# Reading a minibinder interface on a DUF302 protein

A phenylalanine on a target helix marks one end of the site studied here, with strands and a proline-containing loop completing the surface. The target is a DUF302 domain-containing protein from a Thermoprotei archaeon. Every structure and binding outcome below is computed, not measured.

Target sequence: MRITKTFSIKGDAEKVFDYLVEYFTFKLEFPYRIRRVIPYDIENIFIPKTIIFERGSGMASFTGARIEKCKTTLRVTLVLKPEGEVLVTCDYDVKTYGTSLASDIAILKKEAEDMVKYIVESGV

Starting binder: VEEFLRGLSREELRSSFISFLRALLRELAESRARGGEDEEERERRYERIIDEYQRLYREAYREKERA

Modelled complex:
């Protein structure tokens, strides 16, 4: 199952990064762990270009557990735009067997939307 | 390291982990600029560092939730 959502967030890019990491690693019922961070090649950029998050297990994917427990790779890409805008792309790769349910897709989309809400409410 | 983390509040653990990531990101960028190391081997090394420290932070954070 692959889901991609892109958001535009106006605010300080470093705060966006801080709150985004806080959200995915500490604030979820089923938190992610960080697998990898990928820097920009440009000096003086103090946020990552991409963060690779992982959660869940292949066993949960195989047994058809709740979608949040399934093996997931979440690729988050941060793009700095003019005028204090940060484009955040969340690319979900969820290991599932069989048909992707609309309810499962909605859960993941809501998770990404709630990330934006968390970031904005935290004070970007 | 574990004893230090146990002394932190949940808020302090979150802030400390983010500070760790920022420092690691800076070090990784500097390592890539220096060159002289296989890119895949560099990435695996930093993945191991992240995995080890993150495990310690998550254990300490989970301990605070039980308290």
């Amino acid at each position: 199952m692959r889901i991609t959502k892109t958001f535009s967030i106006k605010g300080d890019a470093e705060k966006v990064f801080d709150y985004l990491v806080e959200y995915f690693t500490f604030k979820l019922e089923f938190p992610y762990r960080i697998r990898r961070v990928i820097p920009y090649d440009i000096e003086n950029i103090f946020i990552p270009k991409t963060i690779i998050f992982e959660r869940g297990s292949g066993m949960a994917s195989f047994t058809g557990a709740r979608i949040e427990k399934c093996k997931t790779t979440l690729r988050v890409t941060l793009v700095l735009k003019p005028e204090g805008e940060v484009l955040v792309t969340c690319d979900y790769d969820v290991k599932t067997y069989g048909t992707s349910l609309a309810s499962d897709i909605a859960i993941l989309k809501k998770e990404a939307e709630d990330m934006v809400k968390y970031i904005v409410e935290s004070g970007v | 390291v574990e004893e230090f983390l146990r002394g932190l509040s949940r808020e302090e653990l979150r802030s400390s982990f983010i500070s760790f990531l920022r420092a690691l990101l800076r070090e990784l960028a500097e390592s890539r600029a220096r060159g002289g190391e296989d890119e895949e081997e560099r990435e695996r090394r930093y993945e191991r560092i992240i995995d080890e420290y993150q495990r310690l932070y998550r254990e300490a954070y989970r301990e605070k939730e039980r308290a």

This 67-residue minibinder meets the target with its second and third helices. Each design makes replacements in the best design so far and is compared with it. Because replacements come in pairs, neither can be judged alone.

## Design 1

Suppose L25M and L28D were present. Would the binder become poorer?

Prediction: Yes, poorer, so the starting binder stays. In helix 2, Met25 keeps leucine's contacts with the target's Val37, Pro39, Ile47 and Pro48 and reaches further. Asp28, however, only grazes target Val37 and Pro39, which Leu28 covered. A carboxylate probably suits this nonpolar patch badly.

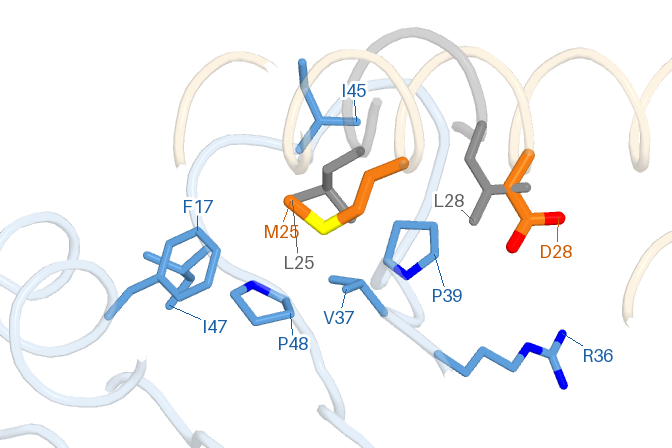
L25M and L28D near target Val37, Pro39, Ile47 and Pro48, with old side chains gray, new ones orange and target residues blue. Dashes in these pictures mark polar contacts in a single prediction; a bond that most other predictions lack is treated as absent in the text.

## Design 2

What do R22K and A33R do to the strength of the complex?

Prediction: They strengthen it, and both are carried forward. In helix 2, Lys22 preserves arginine's salt bridges to target Glu14 and Asp18 and its contact with target Phe17. Binder Arg33 brushes target Glu43, where alanine had no steady contact. Charge attraction may help, but these small changes do not clearly explain the gain.

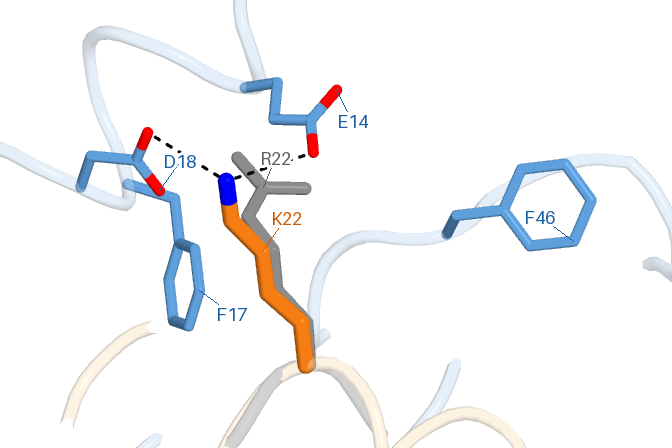
R22K beside target Glu14, Phe17 and Asp18.

## Design 3

Verdict on F17M and L24W?

Prediction: Highly detrimental, and the pair is dropped. Binder Phe17, in helix 2, rested against target Val21, Phe26 and Ile34, while Leu24 skimmed target Val37. The new design has no reliable modelled placement, so losing the ring or crowding by tryptophan are only possible causes.

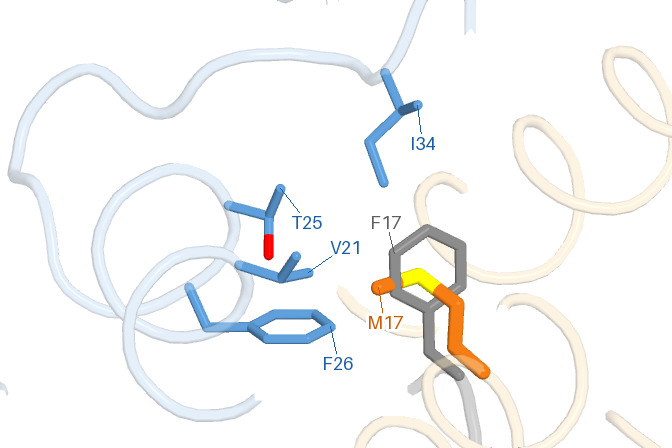
F17M with target Val21, Phe26 and Ile34.

## Design 4

If L25F and L28V are introduced, what happens to binding?

Prediction: Binding decreases sharply, so Design 2 stays. Binder Phe25 retains the target's Val37, Ile47 and Pro48 but loses Pro39, and the shorter Val28 keeps Pro39 but loses Val37. Both are hydrophobic, which suggests that shape matters here as well as chemistry.

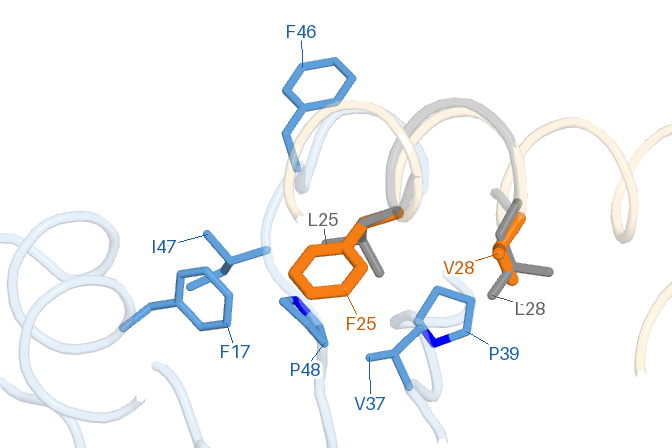
L25F and L28V near target Val37, Pro39, Ile47 and Pro48.

## Design 5

Good or bad for binding: L25T and E47D?

Prediction: Good, and this becomes the best design so far. Binder Thr25 touches only Pro39 and Pro48 of leucine's target partners. In helix 3, Asp47 keeps the salt bridge to target Arg36 but gives up the one to Arg35. Meanwhile binder Ile18, Leu21 and Lys22 gain contacts with target Val21, Phe17 and Ile47, respectively. Smaller side chains may let helix 2 settle more snugly.

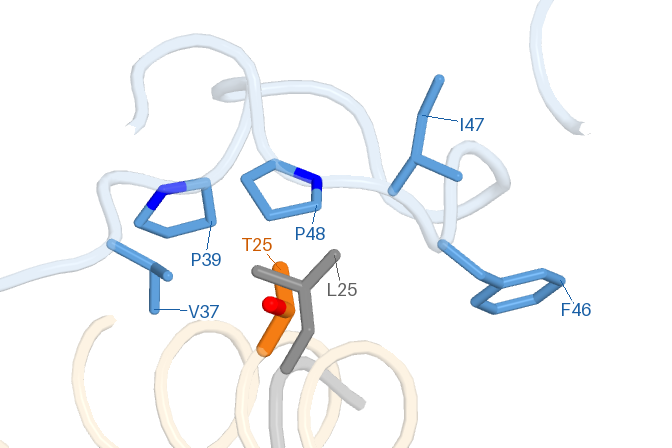
L25T near target Val37, Pro39, Ile47 and Pro48.

## Design 6

Suppose R14A and E43M were present. Would the binder become poorer?

Prediction: No, about as good as before, and Design 5 stays. In helix 2, Ala14 still touches target Phe26, losing arginine's salt bridge to target Glu22 but also its unfavorable closeness to target Lys27. In helix 3, Met43 lies against target Arg36 in place of a salt bridge, and binder Glu40 takes up that pairing. Losses and gains may cancel.

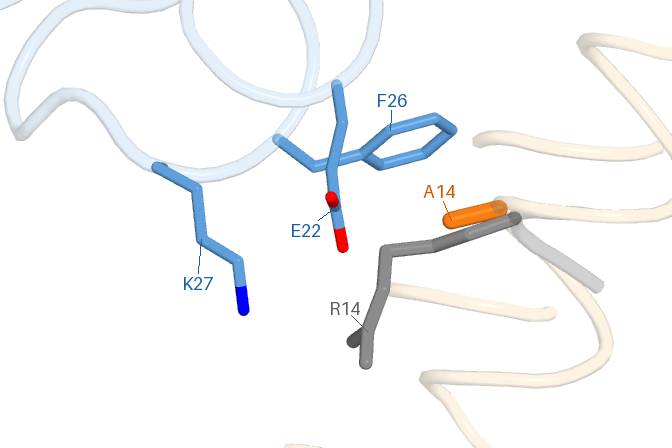
R14A beside target Glu22, Phe26 and Lys27.

## Design 7

What do F17N and A29V do to the strength of the complex?

Prediction: They weaken it greatly and are discarded. Binder Asn17 hydrogen-bonds to target Thr25 and keeps Ile34, but loses Phe26. In helix 2, Val29 adds target Glu43 and Phe46 to alanine's Pro39 contact. The additions apparently cannot replace the fit of an aromatic ring.

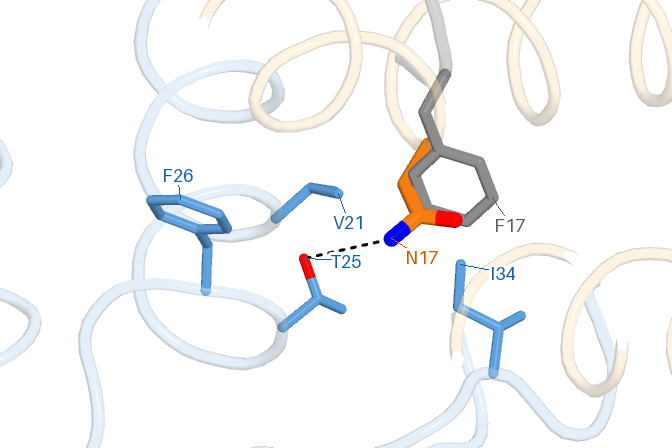
F17N among target Thr25, Phe26 and Ile34.

## Design 8

Verdict on F17Y and R32K?

Prediction: Highly detrimental, so neither is kept. Binder Tyr17 retains target Phe26 and Ile34 and also touches Val21 and Thr25. In helix 2, Lys32 loses arginine's contact with target Pro39 and its salt bridge to Asp41. That loss, or a hydroxyl in largely nonpolar surroundings, could be responsible.

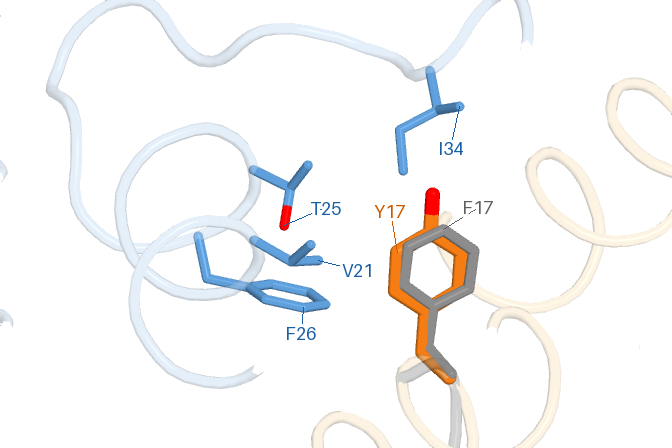
F17Y among target Val21, Thr25, Phe26 and Ile34.

## Design 9

If R32Y and E40D are introduced, what happens to binding?

Prediction: Binding decreases, and Design 5 stays. Binder Tyr32 still lies against target Pro39 but, being uncharged, cannot form the salt bridge to Asp41. Binder position 40, in helix 3, has no steady contact before or after. Arginine may suit position 32 by offering both reach and charge.

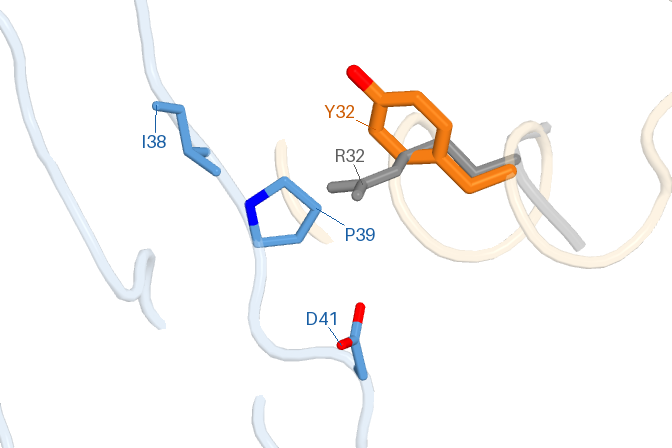
R32Y near target Pro39 and Asp41.

## Design 10

Good or bad for binding: R33W and E43S?

Prediction: Bad, and both are dropped. Binder Arg33 had by now formed a salt bridge with target Glu43, whereas Trp33 finds no steady partner. Binder Ser43 gives up glutamate's salt bridge to target Arg36. Since Design 6 tolerates losing that second pairing, albeit with compensation, suspicion leans toward R33W.

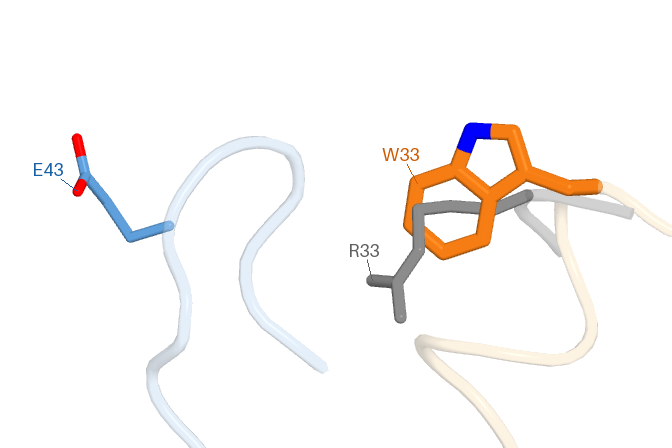
R33W with target Glu43.

## Design 11

Suppose R58Q and A67Q were present. Would the binder become poorer?

Prediction: No, better, and both are carried forward. In helix 3, Arg58 grazed target Tyr32 and Arg33, while Gln58 grazes target Thr25 and Tyr32. The binder's terminal position 67 has no steady contact either way. Removing a positive charge near target Arg33 may help, but the contacts leave the gain largely unexplained.

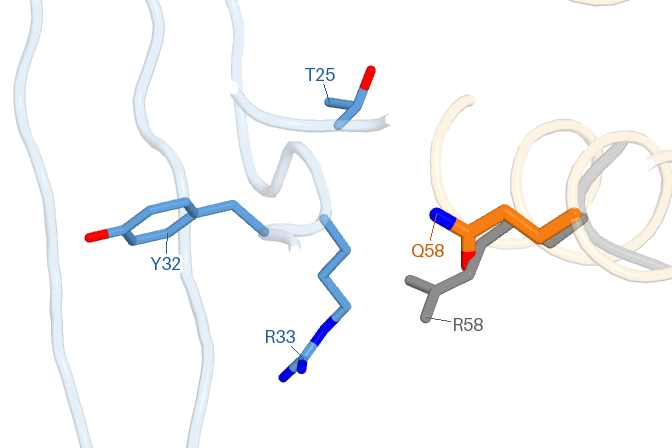
R58Q near target Thr25, Tyr32 and Arg33.

## Design 12

What do R14A and I49T do to the strength of the complex?

Prediction: Nothing notable, so Design 11 stays. Binder Ala14 touches target Glu22 and Phe26, again shedding both a salt bridge and the repulsion from target Lys27. Binder position 49, in helix 3, makes no steady contact as either residue. Together with Design 6, this suggests that Arg14 is dispensable.

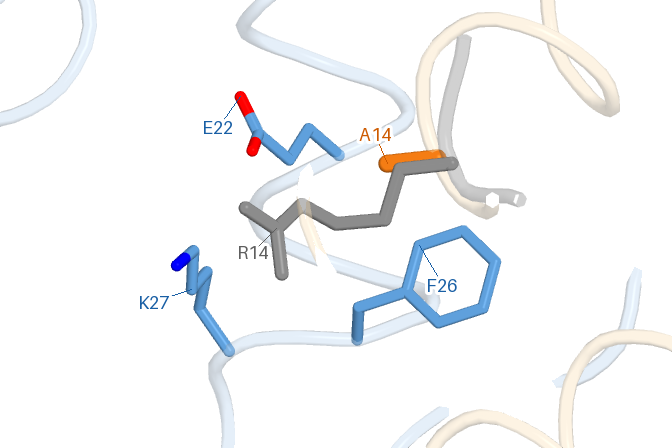
R14A with target Glu22, Phe26 and Lys27.

## Design 13

Verdict on F4E and E43M?

Prediction: Neutral, and neither is kept. Binder position 4, in helix 1, has no steady target contact before or after. Binder Glu43 now only skims target Arg36 and Val37, and Met43 rests against Arg36 without evident benefit.

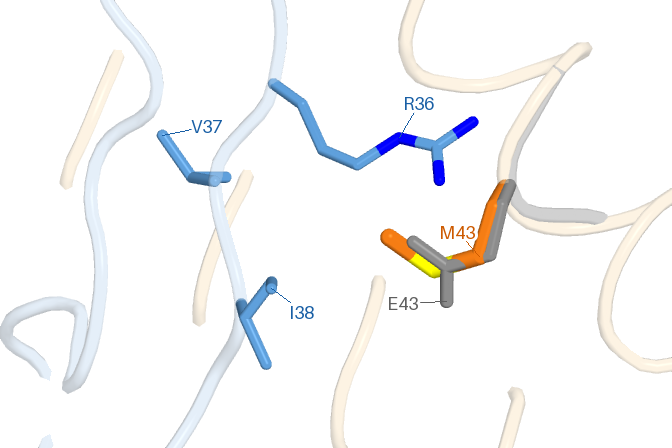
E43M near target Arg36 and Val37.

## Design 14

If D47Q and Y61V are introduced, what happens to binding?

Prediction: Binding decreases sharply, and the pair is discarded. The binder's neutral Gln47 loses aspartate's salt bridge to target Arg36. In helix 3, Val61 scarcely reaches target Phe26, which tyrosine's ring lay against. A new salt bridge from binder Asp51 to target Arg35 apparently cannot compensate.

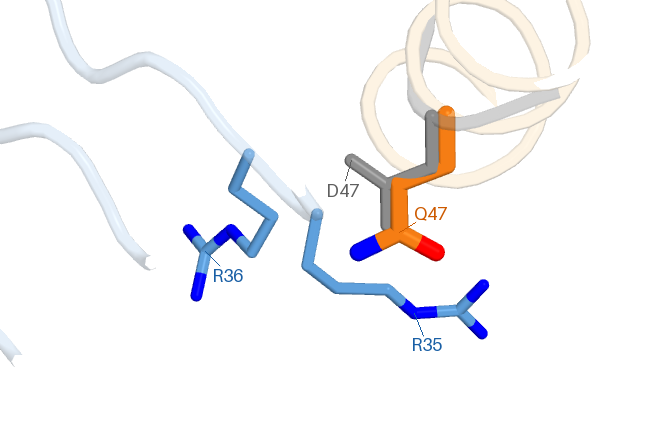
D47Q beside target Arg35 and Arg36.

## Design 15

Good or bad for binding: I18F and E47's return through D47E?

Prediction: Very bad, so Design 11 stays. In helix 2, Phe18 keeps isoleucine's contacts with target Asp18 and Val21 but trades target Phe17 for Glu22. Binder Glu47 forms salt bridges to both target Arg35 and Arg36. A bulky ring between acidic residues may fit poorly, though glutamate may contribute, since Design 5 improved while removing it.

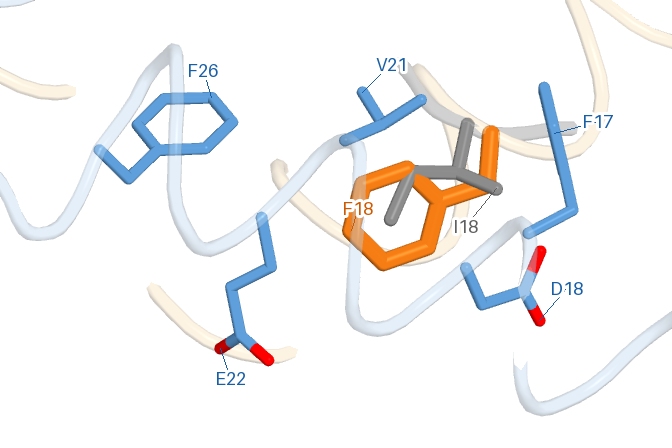
I18F among target Phe17, Asp18, Val21 and Glu22.

## Design 16

Suppose E43Y and Y61L were present. Would the binder become poorer?

Prediction: Yes, poorer, and both are dropped. Binder Tyr43 spreads over target Arg36, Ile38 and Pro39, far beyond glutamate's light touch, while binder Arg32 trades Pro39 for a backbone hydrogen bond to target Tyr40. Binder Leu61 still meets target Phe26, but perhaps less well than an aromatic ring does.

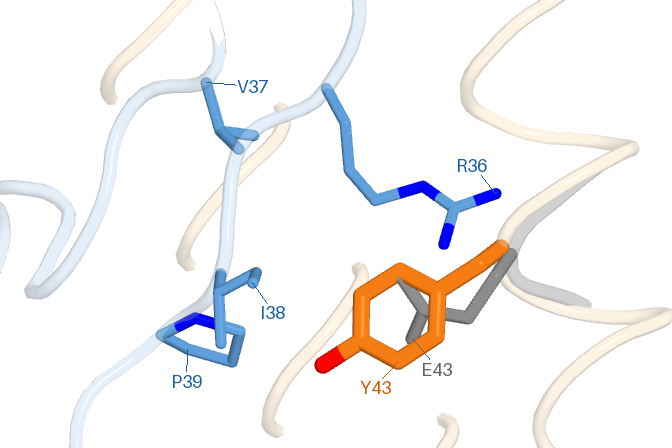
E43Y beside target Arg36, Ile38 and Pro39.

## Design 17

What do F17R and A29E do to the strength of the complex?

Prediction: They weaken it greatly and are discarded. Binder Phe17 sat against target Val21, Phe26 and Ile34, and Ala29 against target Pro39. The model can no longer place the binder with confidence, plausibly because both replacements put charges at nonpolar contacts.

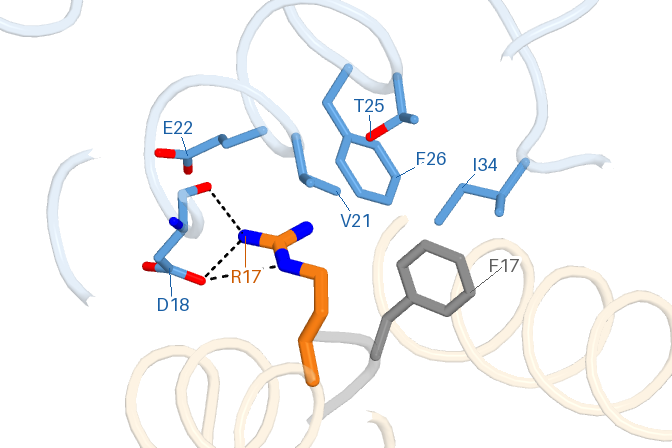
F17R with target Val21, Phe26 and Ile34.

## Design 18

Verdict on K22W and R26I?

Prediction: Neutral, so neither is kept. Binder Trp22 gives up lysine's salt bridges to target Glu14 and Asp18, keeps target Phe17 and Ile47, and adds Val37, Pro39, Phe46 and Pro48. In helix 2, Ile26 only brushes target Ile42 and Phe46, whereas arginine lay against Phe46. The binder shifts position, and new hydrophobic contact may offset the lost charge pairs.

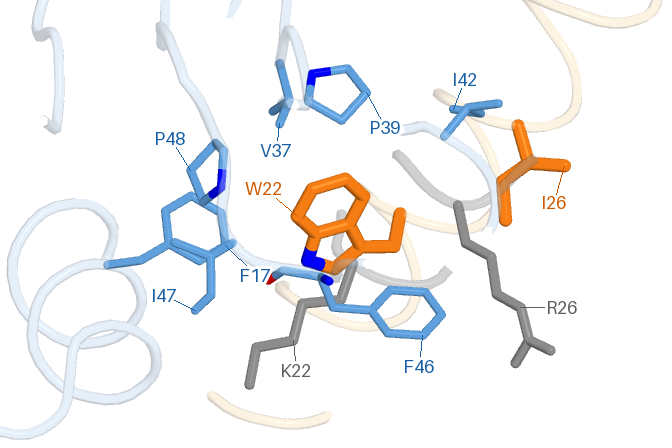
K22W and R26I near target Phe17, Val37, Pro39, Phe46, Ile47 and Pro48.

## What the target wants

Design 11 is the best overall, carrying R22K, L25T, A33R, E47D, R58Q and A67Q. It is predicted to bind far better than the starting binder, with a confidently modelled interface.

Final binder: VEEFLRGLSREELRSSFISFLKALTRELAESRRRGGEDEEERERRYDRIIDEYQRLYQEAYREKERQ

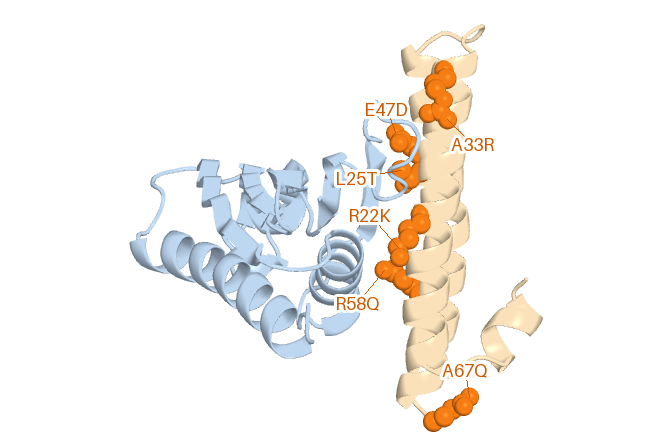
The whole final complex, with the target pale blue, the binder pale orange and side chains that differ from the start as orange spheres.

The predictions favor a hydrophobic center of binder Phe17, Ile18 and Leu21 against target Phe17, Val21, Phe26 and Ile34. Every design replacing binder Phe17 fares far worse, although each has a second replacement. In helix 3, they favor keeping Tyr61 against target Phe26, while Ile50 and Gln54, never varied, hold the strand at target Ile34.

Around target Pro39, the predictions favor a small binder Thr25, with Leu28 and Ala29 alongside. At the edges, they favor complementary charges: binder Lys22 toward target Glu14 and Asp18, Asp47 toward target Arg36, and arginines at 32 and 33 near the acidic loop. Binder positions 14 and 43 appear to tolerate alanine and methionine, respectively.

The predictions argue against charges on the nonpolar patches, bulky rings at binder positions 18 and 25, and assuming that extra contact means a better fit.